# Nanobody design against a bacterial ABM domain-containing protein

Target, an ABM domain-containing protein: MAATYLNNVRVRCKEGCEDKFIAETKQWVNPEGMLDAYWAKTGERSYCFVGLWESEEKLVAARPVMIEHLNRVREFFEELSPDLGVTDPVSGSVVTHKA

Starting nanobody, numbered sequentially along the chain: QVQLQESGGGSVQAGGSLRLSCVASGSIFNLDFMDWYRQAPGKQRELVAGINSSGKTVYGDFVKGRFTISRDNAKNTVYLQMDSLKPEDTAVYYCAALRKGKGGYYDFYWGHGTQVTVSS

Folding the sequences together gives this model.
Amino acid sequence: MAATYLNNVRVRCKEGCEDKFIAETKQWVNPEGMLDAYWAKTGERSYCFVGLWESEEKLVAARPVMIEHLNRVREFFEELSPDLGVTDPVSGSVVTHKA
Amino acid sequence: QVQLQESGGGSVQAGGSLRLSCVASGSIFNLDFMDWYRQAPGKQRELVAGINSSGKTVYGDFVKGRFTISRDNAKNTVYLQMDSLKPEDTAVYYCAALRKGKGGYYDFYWGHGTQVTVSS
């Protein structure tokens, strides 16, 4: 099934926390409606999450689980900038899909 | 801290209507989505409807146009109008709210629930 909605979150780990953070990401189990989930390293201690979803409704329904996971890893992150804070999330409807 | 208080639950015959209300209080600055979930005995809690601060709505597939979520930002209140009720809609209905902090921190709050019972 092709994704119709996605979310993206940028974070930066505190010094010495990357291994613990990565270990937590390996415990993740996709909730209903999450087609794929990726964490990629995008720079020094910097990471980007991409979640691909069947629909926005599925993402909204999964928020309790998503927040629970965020709370477990929140201690590993530092502020990205005074303006952005600790995480930098965006989400939106898929407008173009190429397979 | 955010407190959510549901009201409007009760018993109704199949085909009837109910209107649920949920009032948010406390540290309600930056509330985003306010949602209704439900949980029937022996089942997992499931999304009924959600509405964000700008009025965008989402609905669970089972709703099929029977329920309408709405929001009064001035009163920090979310409503669920439930029409054409079926016995399968019998559940505890929970209000939930997402508070969005600067930098993407999120807090998710649950109400205590209100019982809806639909008799055949």

Every structure and outcome here is computed, not measured in an experiment.

## Candidate 1

Q: With Val58→Phe in CDR2 and Leu98→Trp and Tyr106→Leu in CDR3, is predicted binding tightened or loosened?

A: Loosened, by the look of it. In the parent, Val58 rests on target Glu56, Glu57 and Val60, Leu98 on target Arg63 and Ile67, and Tyr106 on target Ile67 and Pro89. The candidate cannot be placed reliably, so crowding by the new rings is only a guess. The parent stays.

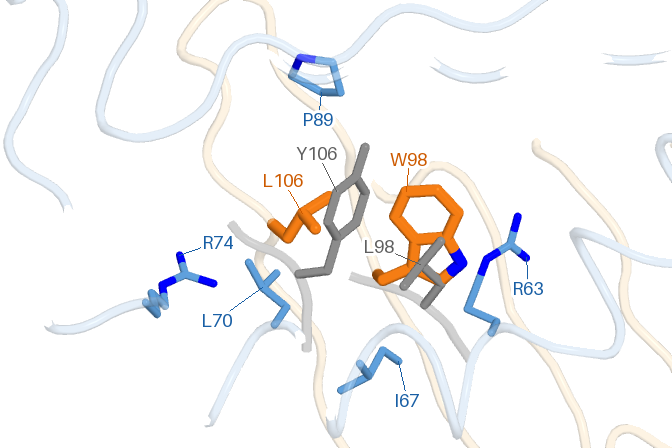
Tyr106→Leu and Leu98→Trp near target Arg63, Ile67 and Pro89, with old side chains gray, new ones orange and target residues blue. The close-ups each come from a single predicted structure, whose polar contacts are dashed; the description keeps to bonds found in a majority of the models.

## Candidate 2

Q: Claim: the Tyr106→His variant is predicted to bind better than the parent. Agree or disagree?

A: Disagree; it is about equal. Histidine gives up target Ile67 and Pro89 to lie against and hydrogen-bond with target Arg74, which binder Tyr105 leaves. Gains and losses seem to cancel, and the parent stays.

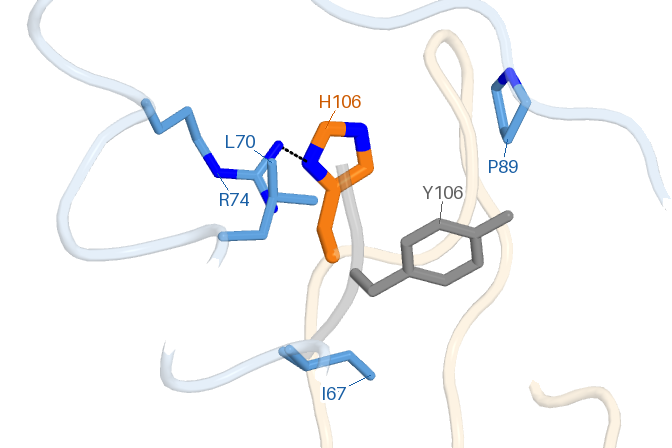
Tyr106→His with target Ile67, Arg74 and Pro89.

## Candidate 3

Q: Would Phe33→Met in CDR1, with Gly103→Asn and Tyr105→Gln in CDR3, likely compromise the binder's hold?

A: Unlikely; the predicted hold stays about the same. Met33 only grazes target Arg63, where phenylalanine packed. Asn103 adds a backbone hydrogen bond with target Val86, and Gln105 keeps tyrosine's contact with target Arg74. None is kept.

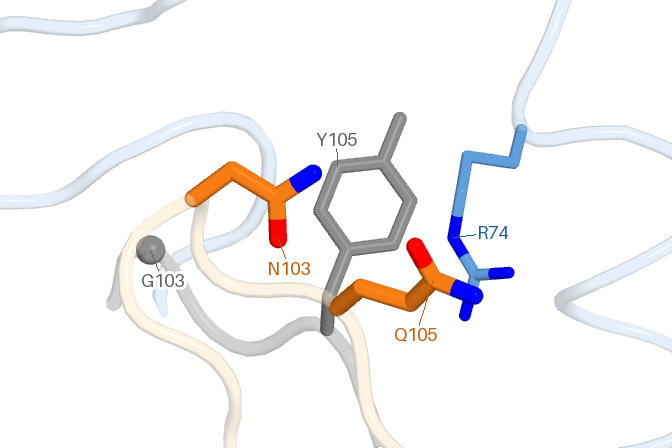
Gly103→Asn and Tyr105→Gln near target Arg74, with the old binder laid onto the new pose.

## Candidate 4

Q: How do Gly103→Asp and Tyr105→Met alter the modelled interaction?

A: They enhance it. Where glycine hardly reached the target, Asp103 forms a salt bridge with target Arg74 and a backbone hydrogen bond with target Val86. Flexible Met105 extends beyond Arg74 to target Leu70, Val86 and Thr87, and binder Asp107 also pairs with Arg74. Charge pairing and hydrophobic packing could both contribute. This becomes the parent.

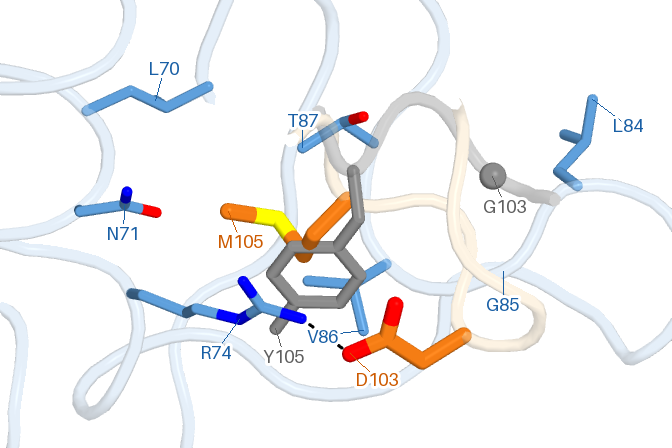
Tyr105→Met and Gly103→Asp among target Leu70, Arg74, Val86 and Thr87.

## Candidate 5

Q: With Leu98→Ile and Asp103→Ser, would the predicted complex be more or less stable?

A: Much less stable. Ile98 retains leucine's contacts with target Arg63 and Ile67. Ser103 hydrogen-bonds to target Arg74, but the salt bridges from binder positions 103 and 107 disappear, as does the backbone bond to target Val86. Lost charge pairing is a plausible cause. The parent stays.

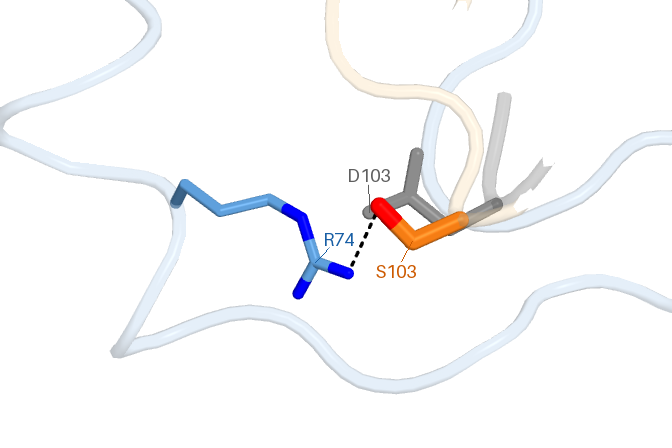
Asp103→Ser beside target Arg74.

## Candidate 6

Q: With Val58→Phe and CDR3's Gly104→Leu, is predicted binding tightened or loosened?

A: Loosened. Phe58 adds contact with target Glu57, but Leu104 loses glycine's backbone hydrogen bond to target Thr87, and binder Asp103 and Met105 both release target Val86. The loop may need glycine's flexibility here. Neither is kept.

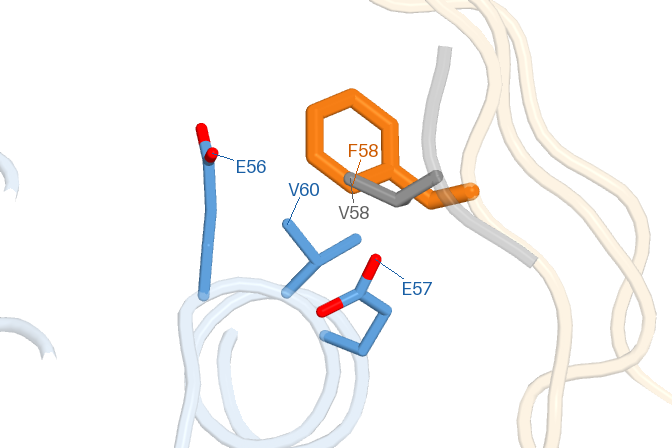
Val58→Phe against target Glu56, Glu57 and Val60.

## Candidate 7

Q: Claim: Asn52→Tyr in CDR2 improves predicted binding. Agree or disagree?

A: Disagree; it is about equal. Asparagine had no lasting contact, while the longer tyrosine hydrogen-bonds to target Glu56 and Arg63. However, binder Phe33 leaves Arg63 and binder Tyr37 leaves target Ala61, perhaps offsetting the gain. The parent stays.

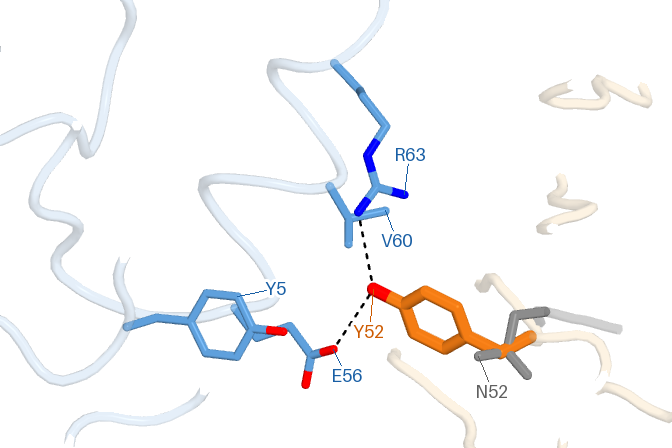
Asn52→Tyr near target Glu56, Val60 and Arg63.

## Candidate 8

Q: Would Asp103→Gly and Phe108→Tyr, both in CDR3, likely compromise the hold?

A: Yes, severely, the prediction suggests. Glycine cannot form aspartate's salt bridge with target Arg74, and tyrosine adds a hydroxyl to a ring that lay on target Arg63, Pro64 and Ile67. With no dependable pose, the cause remains uncertain. Both are discarded.

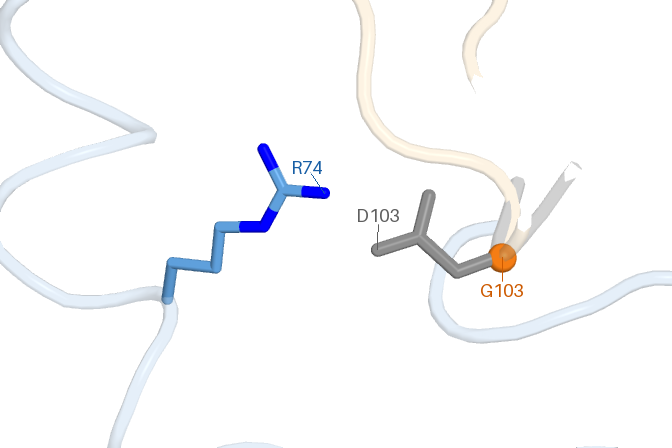
Asp103→Gly near target Arg74, with the variant laid onto the parent's pose.

## Candidate 9

Q: How do Met105→Lys and Phe108→Arg alter the modelled interaction?

A: They greatly diminish it. Both put positive charge where a hydrophobic side chain lay beside an arginine, target Arg74 for Met105 and target Arg63 for Phe108. Repulsion and lost packing are plausible, though no trustworthy pose emerges to show either. The parent stays.

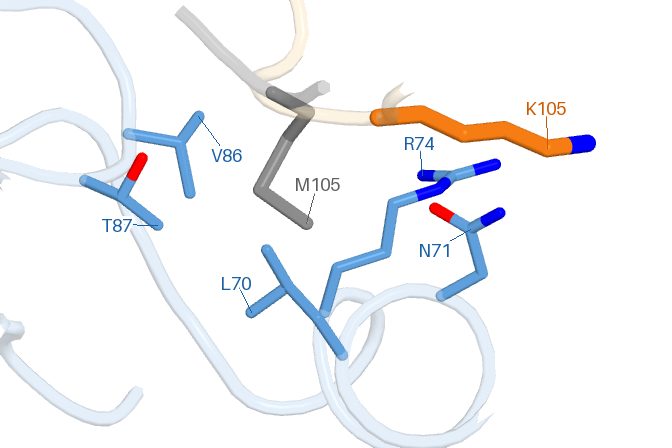
Met105→Lys among target Leu70, Arg74, Val86 and Thr87.

## Candidate 10

Q: With Tyr59→Arg in CDR2, Leu98→Met and Asp103→Ser, would the predicted complex be more or less stable?

A: Far less stable. The parent's Tyr59 only brushes target Glu57, and its Leu98 lies on target Arg63 and Ile67. The new pose is unresolved, but a large drop again accompanies removal of the charge facing target Arg74. None is kept.

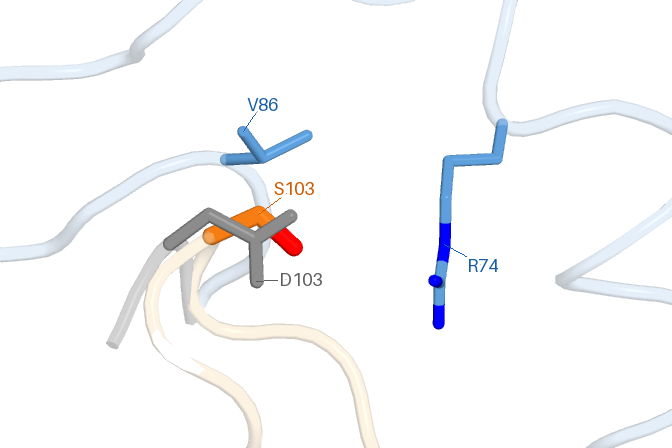
Asp103→Ser near target Arg74 and Val86.

## Candidate 11

Q: With Val58→Phe, Tyr59→Phe and CDR3's Asp107→Lys, is predicted binding tightened or loosened?

A: Loosened, it appears. Phe58 again adds target Glu57, which Phe59 skims as tyrosine did. Lys107 forfeits the salt bridge to target Arg74 and merely grazes target Ile67. Charge reversal may be responsible, although Phe58 has also featured only in weaker predictions. The parent stays.

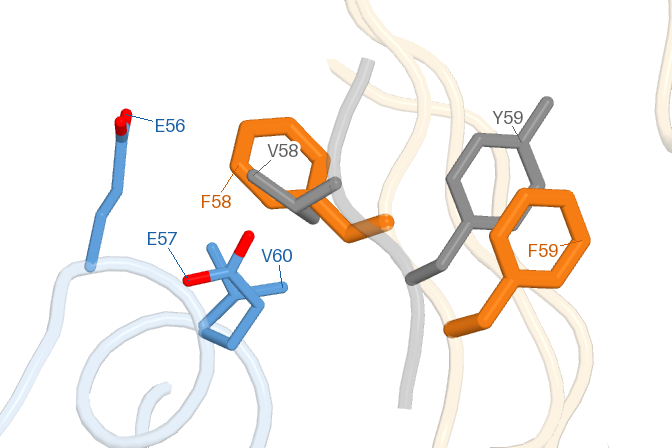
Val58→Phe and Tyr59→Phe near target Glu56, Glu57 and Val60.

## Candidate 12

Q: Claim: Asn52→Tyr, Leu98→Gly and Tyr106→His together improve predicted binding. Agree or disagree?

A: Agree. Tyr52 hydrogen-bonds to target Glu56 and Arg63, and His106 trades target Pro89 for Ile67. Gly98 abandons leucine's contacts, perhaps leaving room for the new salt bridge between binder Asp35 and target Arg63. Tyr52 and His106 each made little difference alone, so the gain may come from Gly98 or from the combination. This becomes the parent.

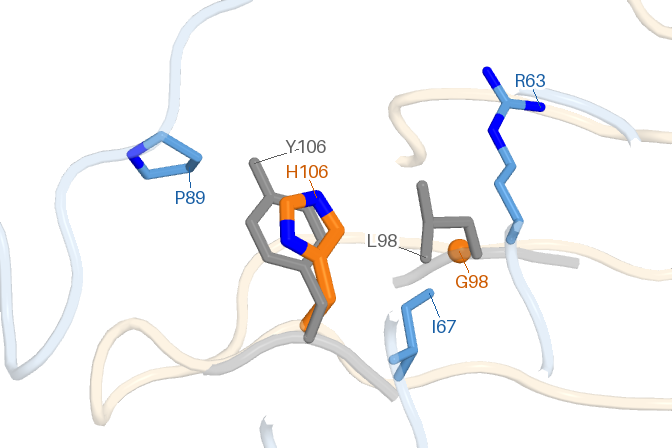
Tyr106→His and Leu98→Gly with target Arg63, Ile67 and Pro89.

## Candidate 13

Q: Would Phe33→His, with Lys56→His and Tyr59→Trp in CDR2, likely compromise the hold?

A: Yes, the predicted hold is far weaker. His33 stays on target Arg63 and adds a hydrogen bond, while Trp59 remains marginal at target Glu57. Binder His56 swaps lysine's salt bridge with target Glu56 for a hydrogen bond and packing. That may be costly, but the contacts hardly explain so large a fall. The parent stays.

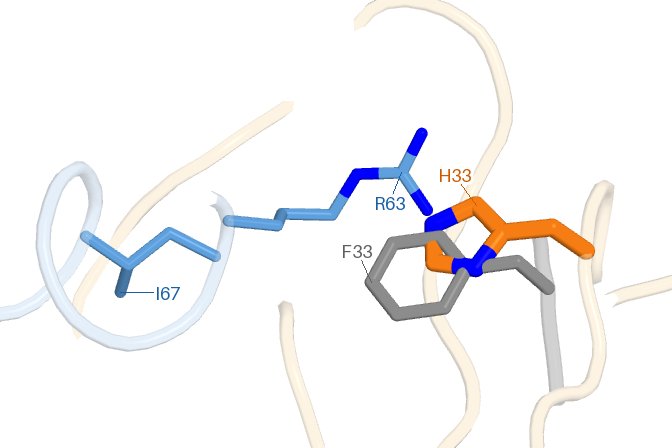
Phe33→His near target Arg63 and Ile67.

## Candidate 14

Q: How do Phe29→Ser and Leu31→Phe in CDR1, with Asp107→Glu, alter the modelled interaction?

A: They enhance it. None of these positions touches the target consistently before or after, as Asp107 no longer pairs with target Arg74 in this parent. The contacts do not explain the gain. All three carry forward.

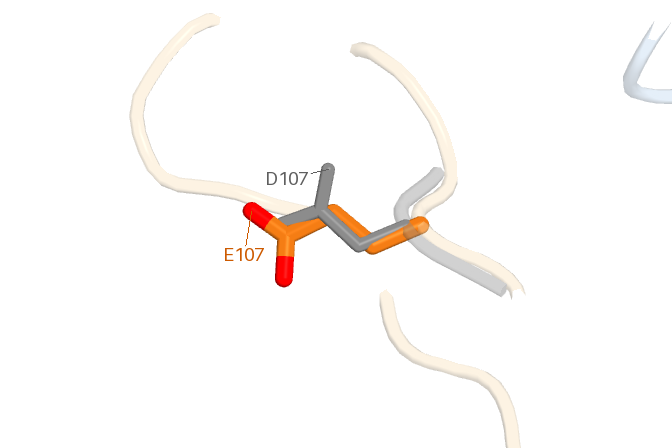
Asp107→Glu, with no target residue close enough to be drawn.

## Candidate 15

Q: With Tyr52→Phe, CDR3's Arg99→Glu and Asp103→Gly, would the predicted complex be more or less stable?

A: Much less stable. Lacking a hydroxyl, Phe52 packs against target Glu56 and Val60 but loses the hydrogen bonds to Glu56 and Arg63. Gly103 keeps the backbone bond with target Val86 but not the salt bridge to target Arg74. Position 99 stays off the interface, though neighbouring binder Lys100 releases target Thr87 and Pro89. The lost polar contacts probably matter, and the parent stays.

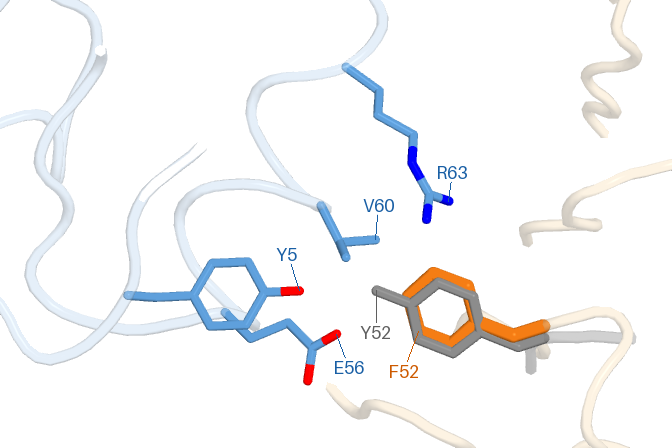
Tyr52→Phe with target Glu56, Val60 and Arg63.

## Candidate 16

Q: With Asp35→Gln in CDR1, is predicted binding tightened or loosened?

A: Tightened. Aspartate's salt bridge with target Arg63 becomes a hydrogen bond, and the longer glutamine also rests on target Val60 and bonds to its backbone. Binder Tyr37 gains a bond to the backbone of target Ala61, and binder Met105 reaches target Phe77. Reach and hydrogen bonding seem to outweigh charge here. The replacement is kept.

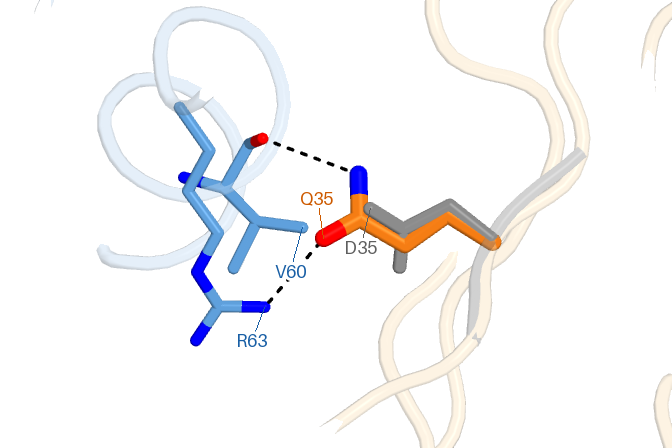
Asp35→Gln beside target Val60 and Arg63.

## What this target wants

Candidate 16 is the best overall, with a confidently modelled interface and far better predicted binding than the start.

Final sequence: QVQLQESGGGSVQAGGSLRLSCVASGSISNFDFMQWYRQAPGKQRELVAGIYSSGKTVYGDFVKGRFTISRDNAKNTVYLQMDSLKPEDTAVYYCAAGRKGKDGMHEFYWGHGTQVTVSS

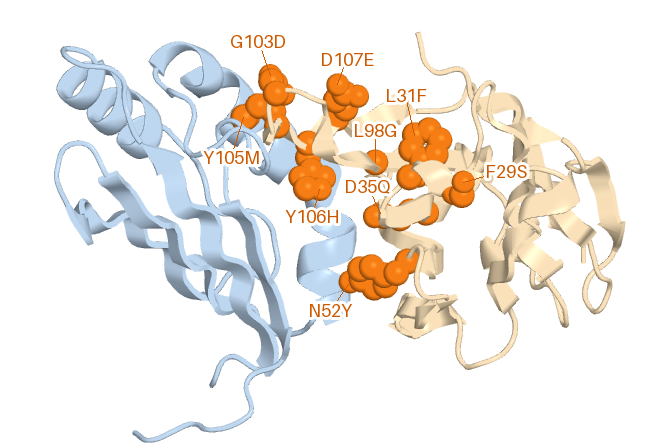
The final complex, with the target pale blue, the binder pale orange and side chains that differ from the start as orange spheres.

Around target Arg74, the predictions favor an acidic binder residue at 103 and a flexible hydrophobic one at 105, where methionine reaches target Leu70, Phe77 and Val86. Every candidate that removes Asp103 falls sharply, though always alongside other replacements. Binder Lys100, Asp103 and Gly104 hydrogen-bond to the target loop spanning Leu84 to Thr87.

Along the target helix from Glu56 to Ile67, they favor hydrogen-bonding side chains with reach, namely binder Gln35, Tyr37 and Tyr52, plus binder Lys56 opposite target Glu56. Binder Phe33, Leu47, Val58, His106, Phe108 and Trp110 supply packing, while glycine at 98 may leave useful room.

On the evidence of combined replacements, the predictions discourage added bulk at binder positions 58 and 104, positive charge at 105, 107 and 108, and loss of the charge on binder Asp103 or Lys56.